# Reviewing a minibinder against a Psychrobacter TusA family sulfurtransferase

The starting design is a helical, 65-residue minibinder modelled against a sulfurtransferase of the TusA family from Psychrobacter.

Target sequence: MNADNCSNSISSQPYLVCLAPTLVASDKDMIVTNLRLLPAGYISDIQSDTASLSTERAHNNGVTIKALVDGRGLACPMPLLKTKVALRNLAIGDSLYVIATDPNSRADITAFCQHTQQASNALGLQLILNKSTTDQTMPASIETKTSASFDTIFHFIITKTDSN

Starting binder: SEELRRRVRRRFERQVNVEEEETWYSEDMIELSRELYEVYKRRGDRESALFALFLLQFFQRLAAQ

Computed backbone of the complex, before any changes:
Amino acid sequence: MNADNCSNSISSQPYLVCLAPTLVASDKDMIVTNLRLLPAGYISDIQSDTASLSTERAHNNGVTIKALVDGRGLACPMPLLKTKVALRNLAIGDSLYVIATDPNSRADITAFCQHTQQASNALGLQLILNKSTTDQTMPASIETKTSASFDTIFHFIITKTDSN
Amino acid sequence: SEELRRRVRRRFERQVNVEEEETWYSEDMIELSRELYEVYKRRGDRESALFALFLLQFFQRLAAQ
């Protein structure tokens, strides 16, 4: 009877992720590595080459990641604070990728985005990804067990939008 | 407790990089830290509340410079 889905685009179509050319190489590598933890259906492709960046955004479900916040291993509220600092410098239309491992930080970041969206005089934010992944590929008996030291990673993509 | 305060101080010093001091501060960080302090205190999360208090004091000091 109440049909919120009747309005139009009801599918969460996979995103085409474009990495901004201003990202340093180590950040690009970290973004790719962590986005690939997501199940199929969330990200259709990741383009780190600048040759076709701008056109893909207009015609696809495109997202330009301009900055990374690596909050893995940080306790609340540090991932939120780093997120807030990083958003300060984003242009409208650009996106921030945030990773974290503290469940309290997932709640903090989610609440922050929701409250900012509701505030009439605040920055417009759209939380377009809010997913957790649990990595089970780490062998328990292998010597390099610290390379995947976090079992569960929370992933956020936050797009800076025009004011509400 | 004094032991809790020392543990939280060490975590704060480890996680809050003073070399990035200029990128941390904005005028709304004081209000955010105060809000987080009240939230964590109301939840009974003493460790997070103390961490937020150290953040509040840190941002207040930066604002005074």

The binder sits across a target loop, Leu74 to Pro77, and the helix that follows. Its Arg11 and Gln15 lie against the loop, while Trp24, Met29, Leu32, Leu36, Phe51, Leu55 and Phe59 cover a greasy patch around the target's Pro77, Met78 and Leu81. At the edges, binder Asp28 pairs with Lys84 and Tyr40 hydrogen-bonds to Asp108. Throughout, residues numbered above 65 belong to the target and the rest to the binder.

All structures and binding outcomes here are computed, and none has been measured. Each mutant is built from and compared with the reference, the best design so far.

## 1. Gln15Leu

Gln15Leu is predicted to weaken binding sharply. In the reference, this first-helix glutamine rests against the target's Leu74. Leucine might seem a natural partner there, but the mutant cannot be placed reliably on the target. The amide may supply something a hydrocarbon cannot, though the original contact does not reveal what. Gln15 stays.

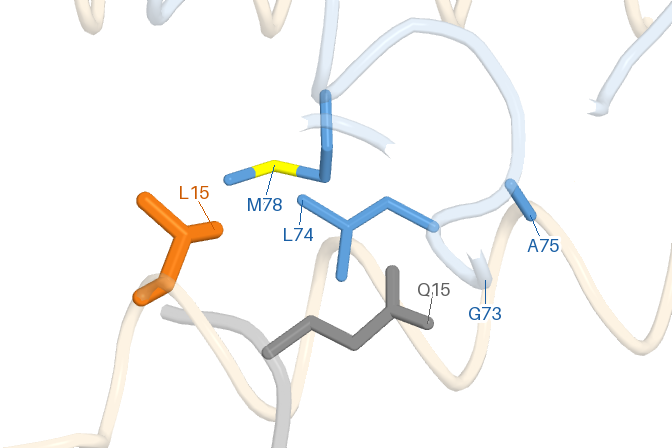
Gln15Leu laid onto the earlier pose near Gly73, Leu74, Ala75 and Met78, with the old side chain gray, the new one orange and target residues blue. Each close-up shows one of several predicted models, with close polar atoms joined by dashes; a bond that most other predictions lack is treated as absent in the text.

## 2. Val39Arg

With Val39Arg, the predicted interface is likely better than that of the reference. Valine, in the third helix, has no lasting contact with the target, whereas the longer, positive arginine forms a salt bridge with Asp108. Binder Leu36 also reaches Leu80 and Tyr40 settles against Asp108, while Tyr25 loses a backbone hydrogen bond to Arg88. The new charge pair plausibly helps, and this mutant becomes the reference.

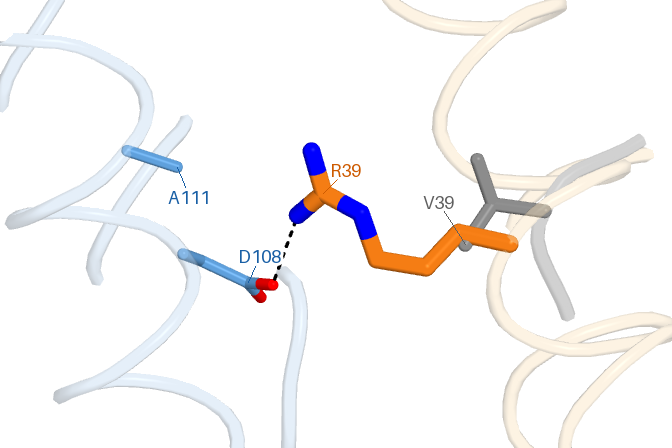
Val39Arg beside the target's Asp108 and Ala111.

## 3. Thr23Ser

The expected effect of Thr23Ser is to strengthen binding. The swap removes a methyl group in the second helix, where both residues only graze the target's Arg88. The contacts do not explain the gain. Ser23 is carried forward.

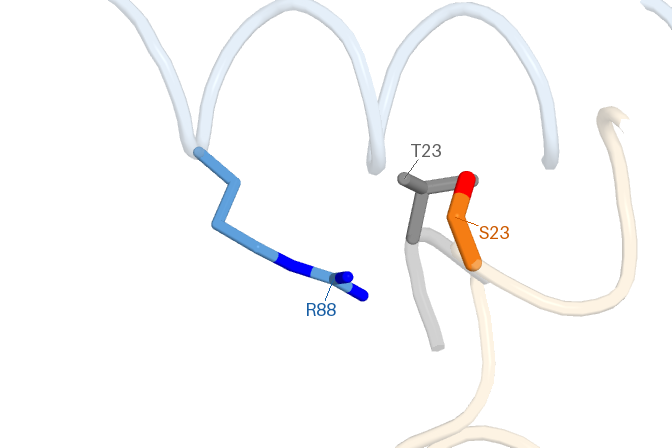
Thr23Ser next to the target's Arg88.

## 4. Ser1Asn, Glu13Leu and Leu36Met

Together, Ser1Asn, Glu13Leu and Leu36Met make the binder stickier toward the target in the model. Positions 1 and 13 stay clear of the interface. In the third helix, Leu36 lies against Pro77 and Leu80, and the more flexible methionine keeps Pro77 while reaching Asp108 in place of Leu80. Arg39 loses its salt bridge, so that pair appears dispensable. No single swap can take the credit, and all three enter the reference.

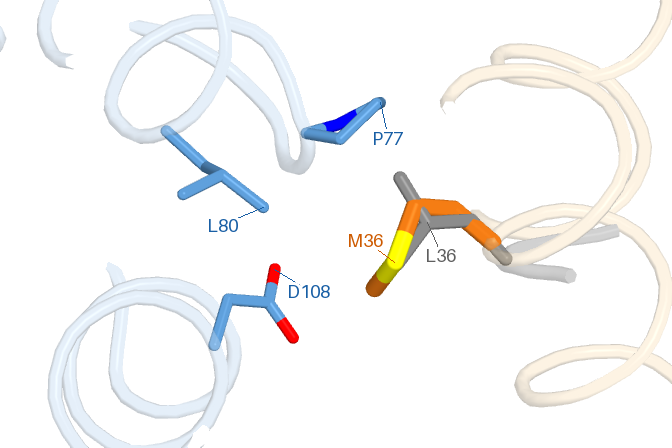
Leu36Met among the target's Pro77, Leu80 and Asp108.

## 5. Arg5Gln, Tyr25Asn and Ser48Arg

After Arg5Gln, Tyr25Asn and Ser48Arg, the modelled interface is much less stable. Position 5 makes no contact either way, and Asn25, in a loop, merely brushes Arg88. In the fourth helix, Ser48's hydrogen bond to Asn104 gives way to an arginine salt bridge with Asp102.

Arg39 regains Asp108, and Tyr40 shifts from Pro77 toward Asn104. Meanwhile, two hydrogen bonds present in the reference disappear: Gln15 to the Ala75 backbone and Ser26 to Arg88. These losses may outweigh the new charge pairs, but the swap responsible is unclear. The reference stands.

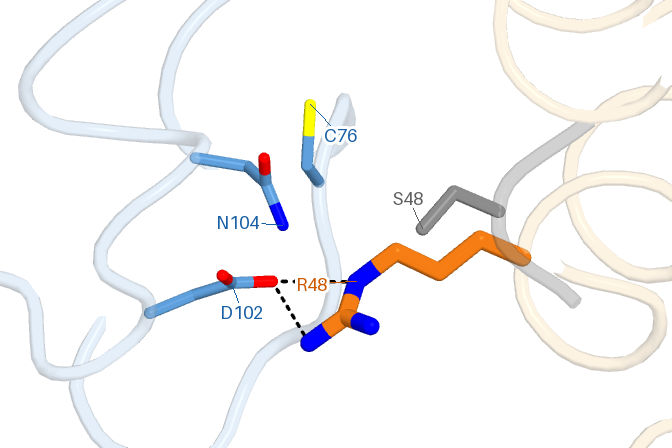
Ser48Arg with the target's Cys76, Asp102 and Asn104.

## 6. Arg5Gln, Ser48Arg and Phe51Tyr

The mutant with Arg5Gln, Ser48Arg and Phe51Tyr is predicted to be much the weaker binder. Gln5 stays off the target, and Arg48 and Arg39 form the same salt bridges as before. Phe51, in the fourth helix, covers Ala75, Pro77 and Met78, but tyrosine keeps only Met78, perhaps because its hydroxyl fits poorly on this nonpolar surface.

Gln15 again loses its bond to Ala75, and Tyr40 no longer rests on Pro77 or Asp108. Since this mutant shares two swaps with the previous one, tyrosine cannot be singled out. None is kept.

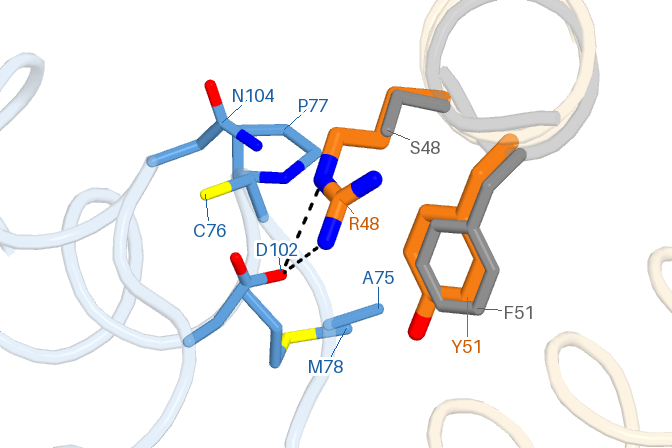
Phe51Tyr and Ser48Arg with the target's Ala75, Cys76, Pro77, Met78, Asp102 and Asn104.

## 7. Glu2Asp, Gln15Glu and Ser26Ala

Glu2Asp, Gln15Glu and Ser26Ala greatly weaken predicted binding. Position 2 is outside the interface. In the current reference, Gln15 touches Leu74 and hydrogen-bonds to the backbone of Gly73 and Ala75. Glutamate, which lacks the amide's hydrogen-bond donor, contacts only Met78.

Alanine likewise cannot keep the bond from loop residue Ser26 to Arg88. The Trp24 backbone bond to Arg88, the Asp28 bridge to Lys84 and Phe51's contact with Ala75 go too. Polar anchoring seems to suffer at both ends of the site, and the mutant is dropped.

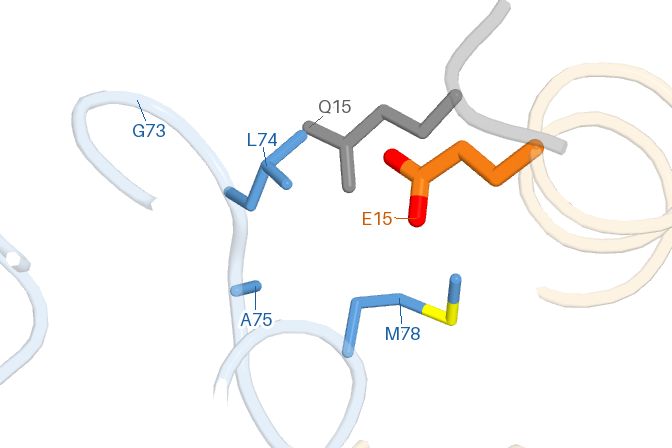
Gln15Glu beside the target's Gly73, Leu74, Ala75 and Met78.

## 8. Met29Leu, Tyr40Leu and Phe51Ile

With Met29Leu, Tyr40Leu and Phe51Ile, the computed interface is likely far worse than the reference's. Met29, in the third helix, lies on Leu81 and Lys84, whereas leucine only skims Val85 and Arg88. Leu40 retains Cys76 and Pro77 but has no hydroxyl to bond with Asp108, and Ile51 gives up Ala75. Val16 also leaves Met78, and the Asp28 salt bridge breaks. All three replacements are hydrophobic, which suggests that reach and shape matter too. The reference is unchanged.

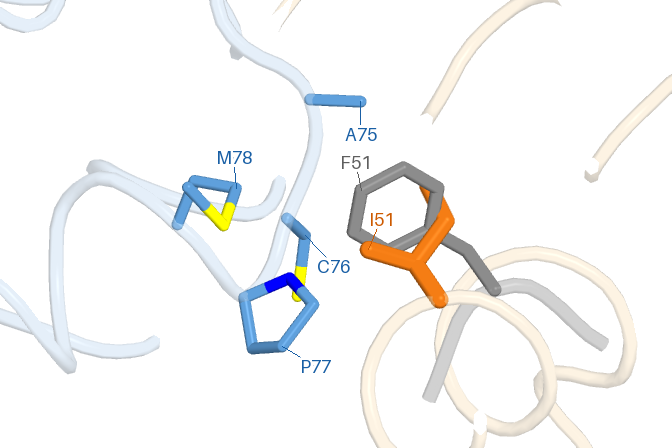
Phe51Ile against the target's Ala75, Cys76, Pro77 and Met78.

## 9. Glu21Leu, Asp45Asn and Ser48Arg

What Glu21Leu, Asp45Asn and Ser48Arg are expected to do to binding is strengthen it. Position 21, in the second helix, stays marginal, still grazing Met78 but no longer Lys82. Loop residue Asn45 keeps the aspartate's hydrogen bond to Asn104. Arg48 again trades serine's bond for the Asp102 salt bridge, and now also lies along Ala75 and Cys76. Binder Arg11 gains a bond to the Gly73 backbone, and Ala52 meets Pro77.

Removing two negative charges may suit a site bearing Asp102 and Asp108. Arg48 is evidently acceptable in this company, so the earlier setbacks may stem from its partners, including the shared Arg5Gln. All three swaps join the reference.

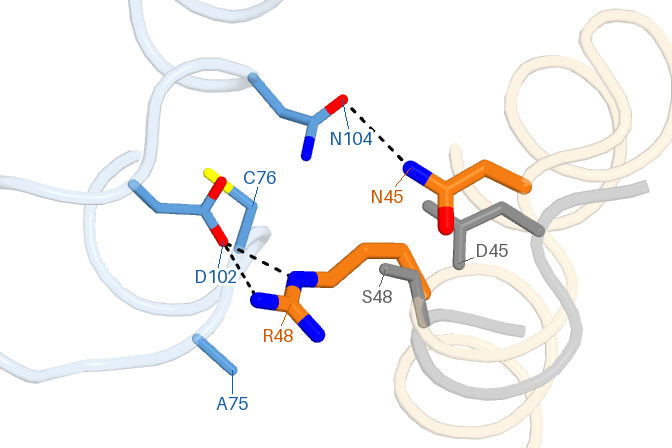
Ser48Arg and Asp45Asn with the target's Ala75, Cys76, Asp102 and Asn104.

## 10. Arg11Gln

Arg11Gln leaves the modelled binder about as sticky as before. The first-helix arginine bonds to the Gly73 backbone and rests on Ala75, while the shorter glutamine hardly reaches Ala75. Those contacts therefore seem to add little. The reference keeps Arg11.

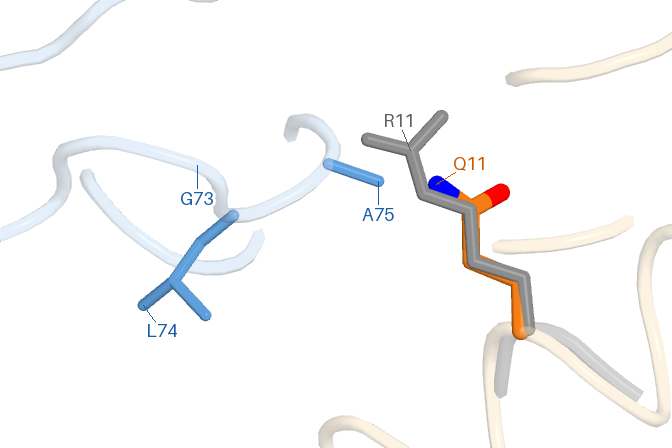
Arg11Gln near the target's Gly73, Leu74 and Ala75.

## 11. Arg48Ala

After Arg48Ala, the predicted interface is less stable. Alanine loses the Asp102 salt bridge and the contact with Ala75, and only brushes Cys76. Arg11's bond to Gly73 and Met36's contact with Asp108 also lapse. This lone swap shows that the arginine contributes in this background, probably through both its charge and its long stem. Arg48 stays.

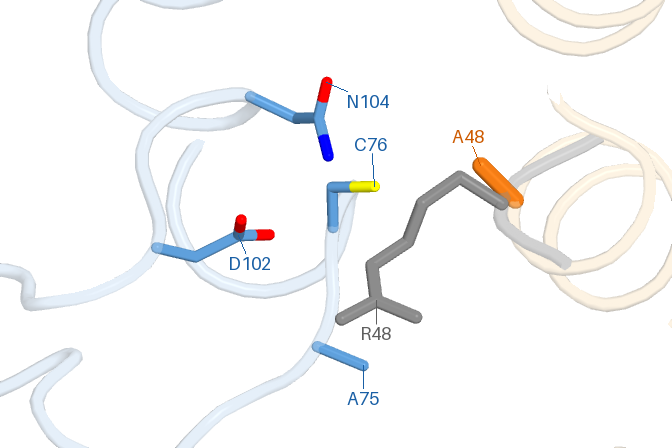
Arg48Ala with the target's Ala75, Cys76, Asp102 and Asn104.

## 12. Gln15Glu, Asp28Glu and Arg48Ala

The mutant with Gln15Glu, Asp28Glu and Arg48Ala is computed to bind far more weakly. Glu28, in the third helix, preserves the salt bridge to Lys84, and Ala48 sheds the same contacts as before. Glu15 still touches Leu74 but makes neither backbone bond. Arg11's bond to Gly73 vanishes, as do those from Trp24 and Ser26 to Arg88. The drop exceeds that of Arg48Ala alone, and the missing amide at position 15 is the likeliest added cause. Nothing is carried forward.

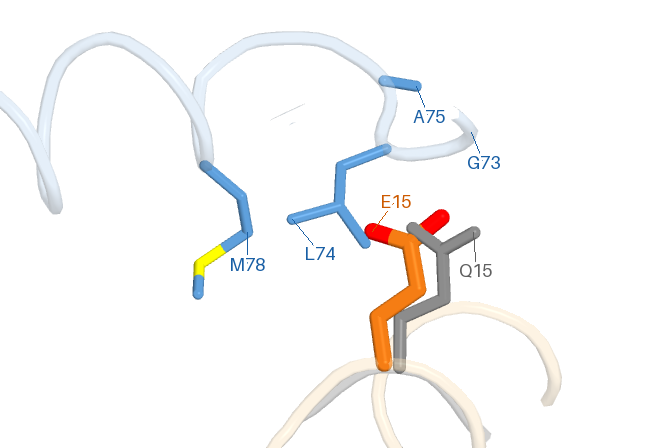
Gln15Glu with the target's Gly73, Leu74, Ala75 and Met78.

## 13. Arg11Lys, Met29Phe and Ala52Arg

Arg11Lys, Met29Phe and Ala52Arg are predicted to weaken binding severely. No dependable pose emerges, so only the old contacts offer clues. Arg11 has already proved replaceable by glutamine. A rigid ring might crowd Met29's place on Leu81 and Lys84, and a large charged residue could disrupt the fourth helix where Ala52 meets Pro77. Neither idea is tested separately, and the reference holds.

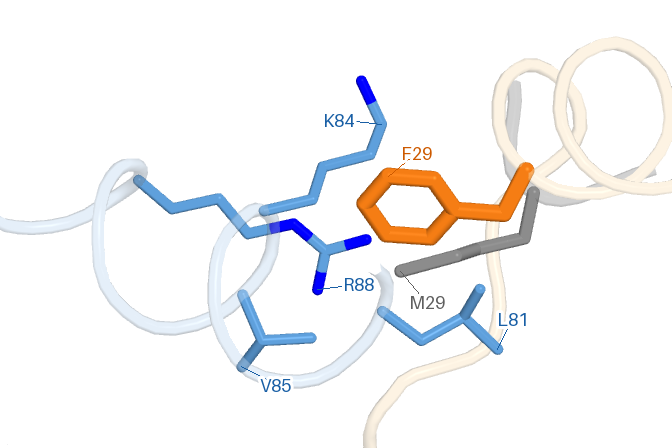
Met29Phe laid onto the earlier pose beside the target's Leu81, Lys84, Val85 and Arg88.

## 14. Trp24Leu

With Trp24Leu, the modelled interface is likely much worse than that of the reference. The second-helix tryptophan spans Met78, Leu81, Lys82 and Val85, and its backbone bonds to Arg88. Leucine retains only Val85. Leu21 moves onto Met78, but Val16 leaves it and Arg11 loses the target loop. The broad ring appears both to cover the target helix and to steady neighbouring contacts. Trp24 stays.

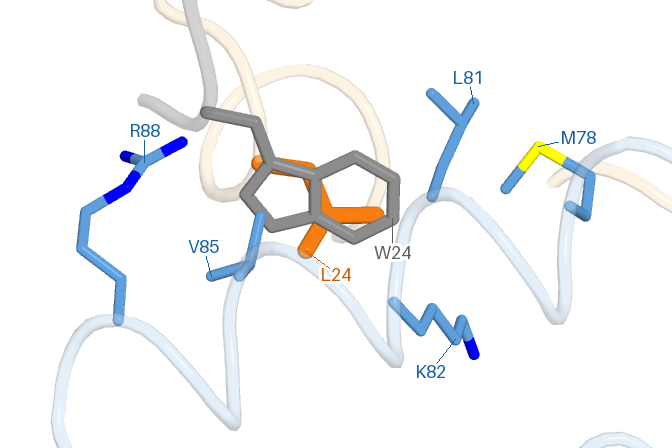
Trp24Leu against the target's Met78, Leu81, Lys82, Val85 and Arg88.

## 15. Arg43Phe

The expected effect of Arg43Phe is to leave binding roughly as it is. This third-helix arginine only skims the target's Ala107, and phenylalanine makes no persistent contact. The position seems too peripheral for either chemistry to matter. The reference keeps Arg43.

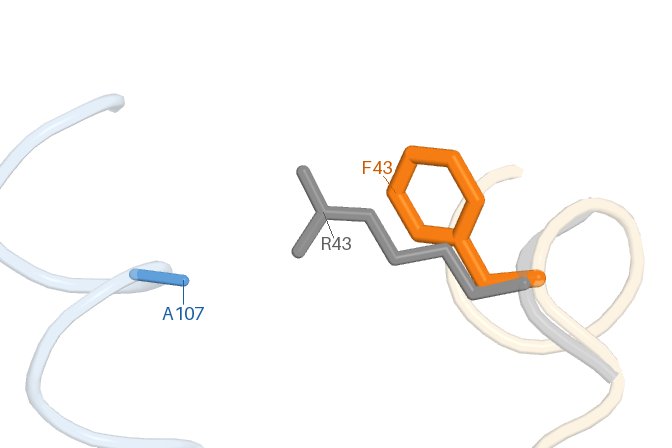
Arg43Phe near the target's Ala107.

## 16. Arg11Met, Leu32Met and Tyr40Trp

Arg11Met, Leu32Met and Tyr40Trp make the binder far less sticky in the prediction. Met11 falls away from the target, while Met32, in the third helix, adds Pro77 to leucine's contacts with Leu80 and Leu81. Trp40 keeps Cys76 and reaches Asn104, but loses Pro77 and the hydrogen bond to Asp108. Asp28 and Met29 stop resting on Lys84, and Met36 leaves Leu80. Losing tyrosine's fit is a plausible cause, though it is not isolated. The mutant is set aside.

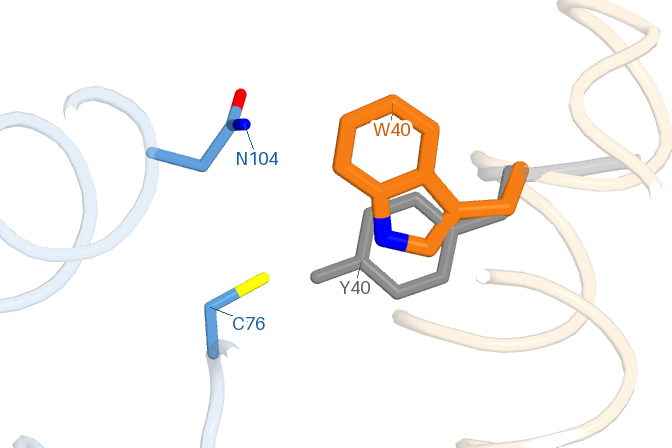
Tyr40Trp with the target's Cys76 and Asn104, the old binder laid onto the new pose.

## The final design and what the target wants

The best design overall is mutant 9, carrying Ser1Asn, Glu13Leu, Glu21Leu, Thr23Ser, Leu36Met, Val39Arg, Asp45Asn and Ser48Arg. It is predicted to bind far better than the start, and its interface is modelled with confidence.

Final binder: NEELRRRVRRRFLRQVNVEELESWYSEDMIELSREMYERYKRRGNRERALFALFLLQFFQRLAAQ

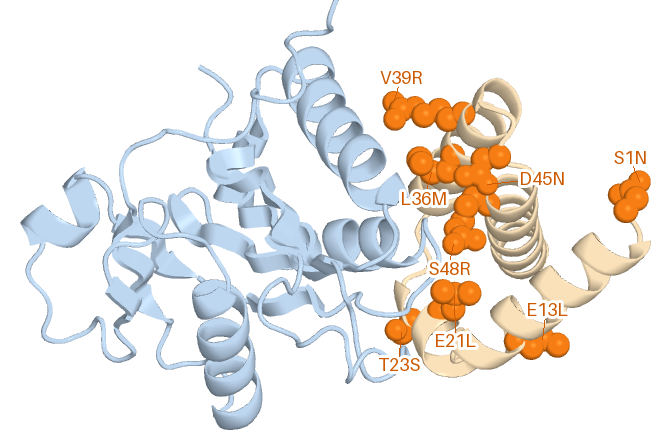
The final complex, with the target pale blue, the binder pale orange and side chains that differ from the start as orange spheres.

The predictions favor close hydrophobic cover over the target's Pro77, Met78, Leu80 and Leu81. The broad ring of binder Trp24 has the clearest support. Met29, Leu32, Met36, Phe51, Leu55 and Phe59 complete the surface, with a small Ala52 against Pro77.

Around that core, they favor an amide at position 15 for the Gly73 and Ala75 backbone, and an arginine at 48 reaching Asp102. Tyr40 bonding to Asp108, Ser26 to Arg88 and an acid at 28 facing Lys84 also look worth keeping, though these are changed only alongside other swaps. Arg39 and Ser23 each improve the prediction without a lasting contact to explain it, while positions 11 and 43 show some tolerance.

The models argue against shrinking Trp24 or Arg48, putting leucine or glutamate at position 15, and, less certainly, reshaping positions 29, 40, 51 or 52. They give no reason to pursue extra salt bridges at the expense of the hydrogen bonds and close packing already in place.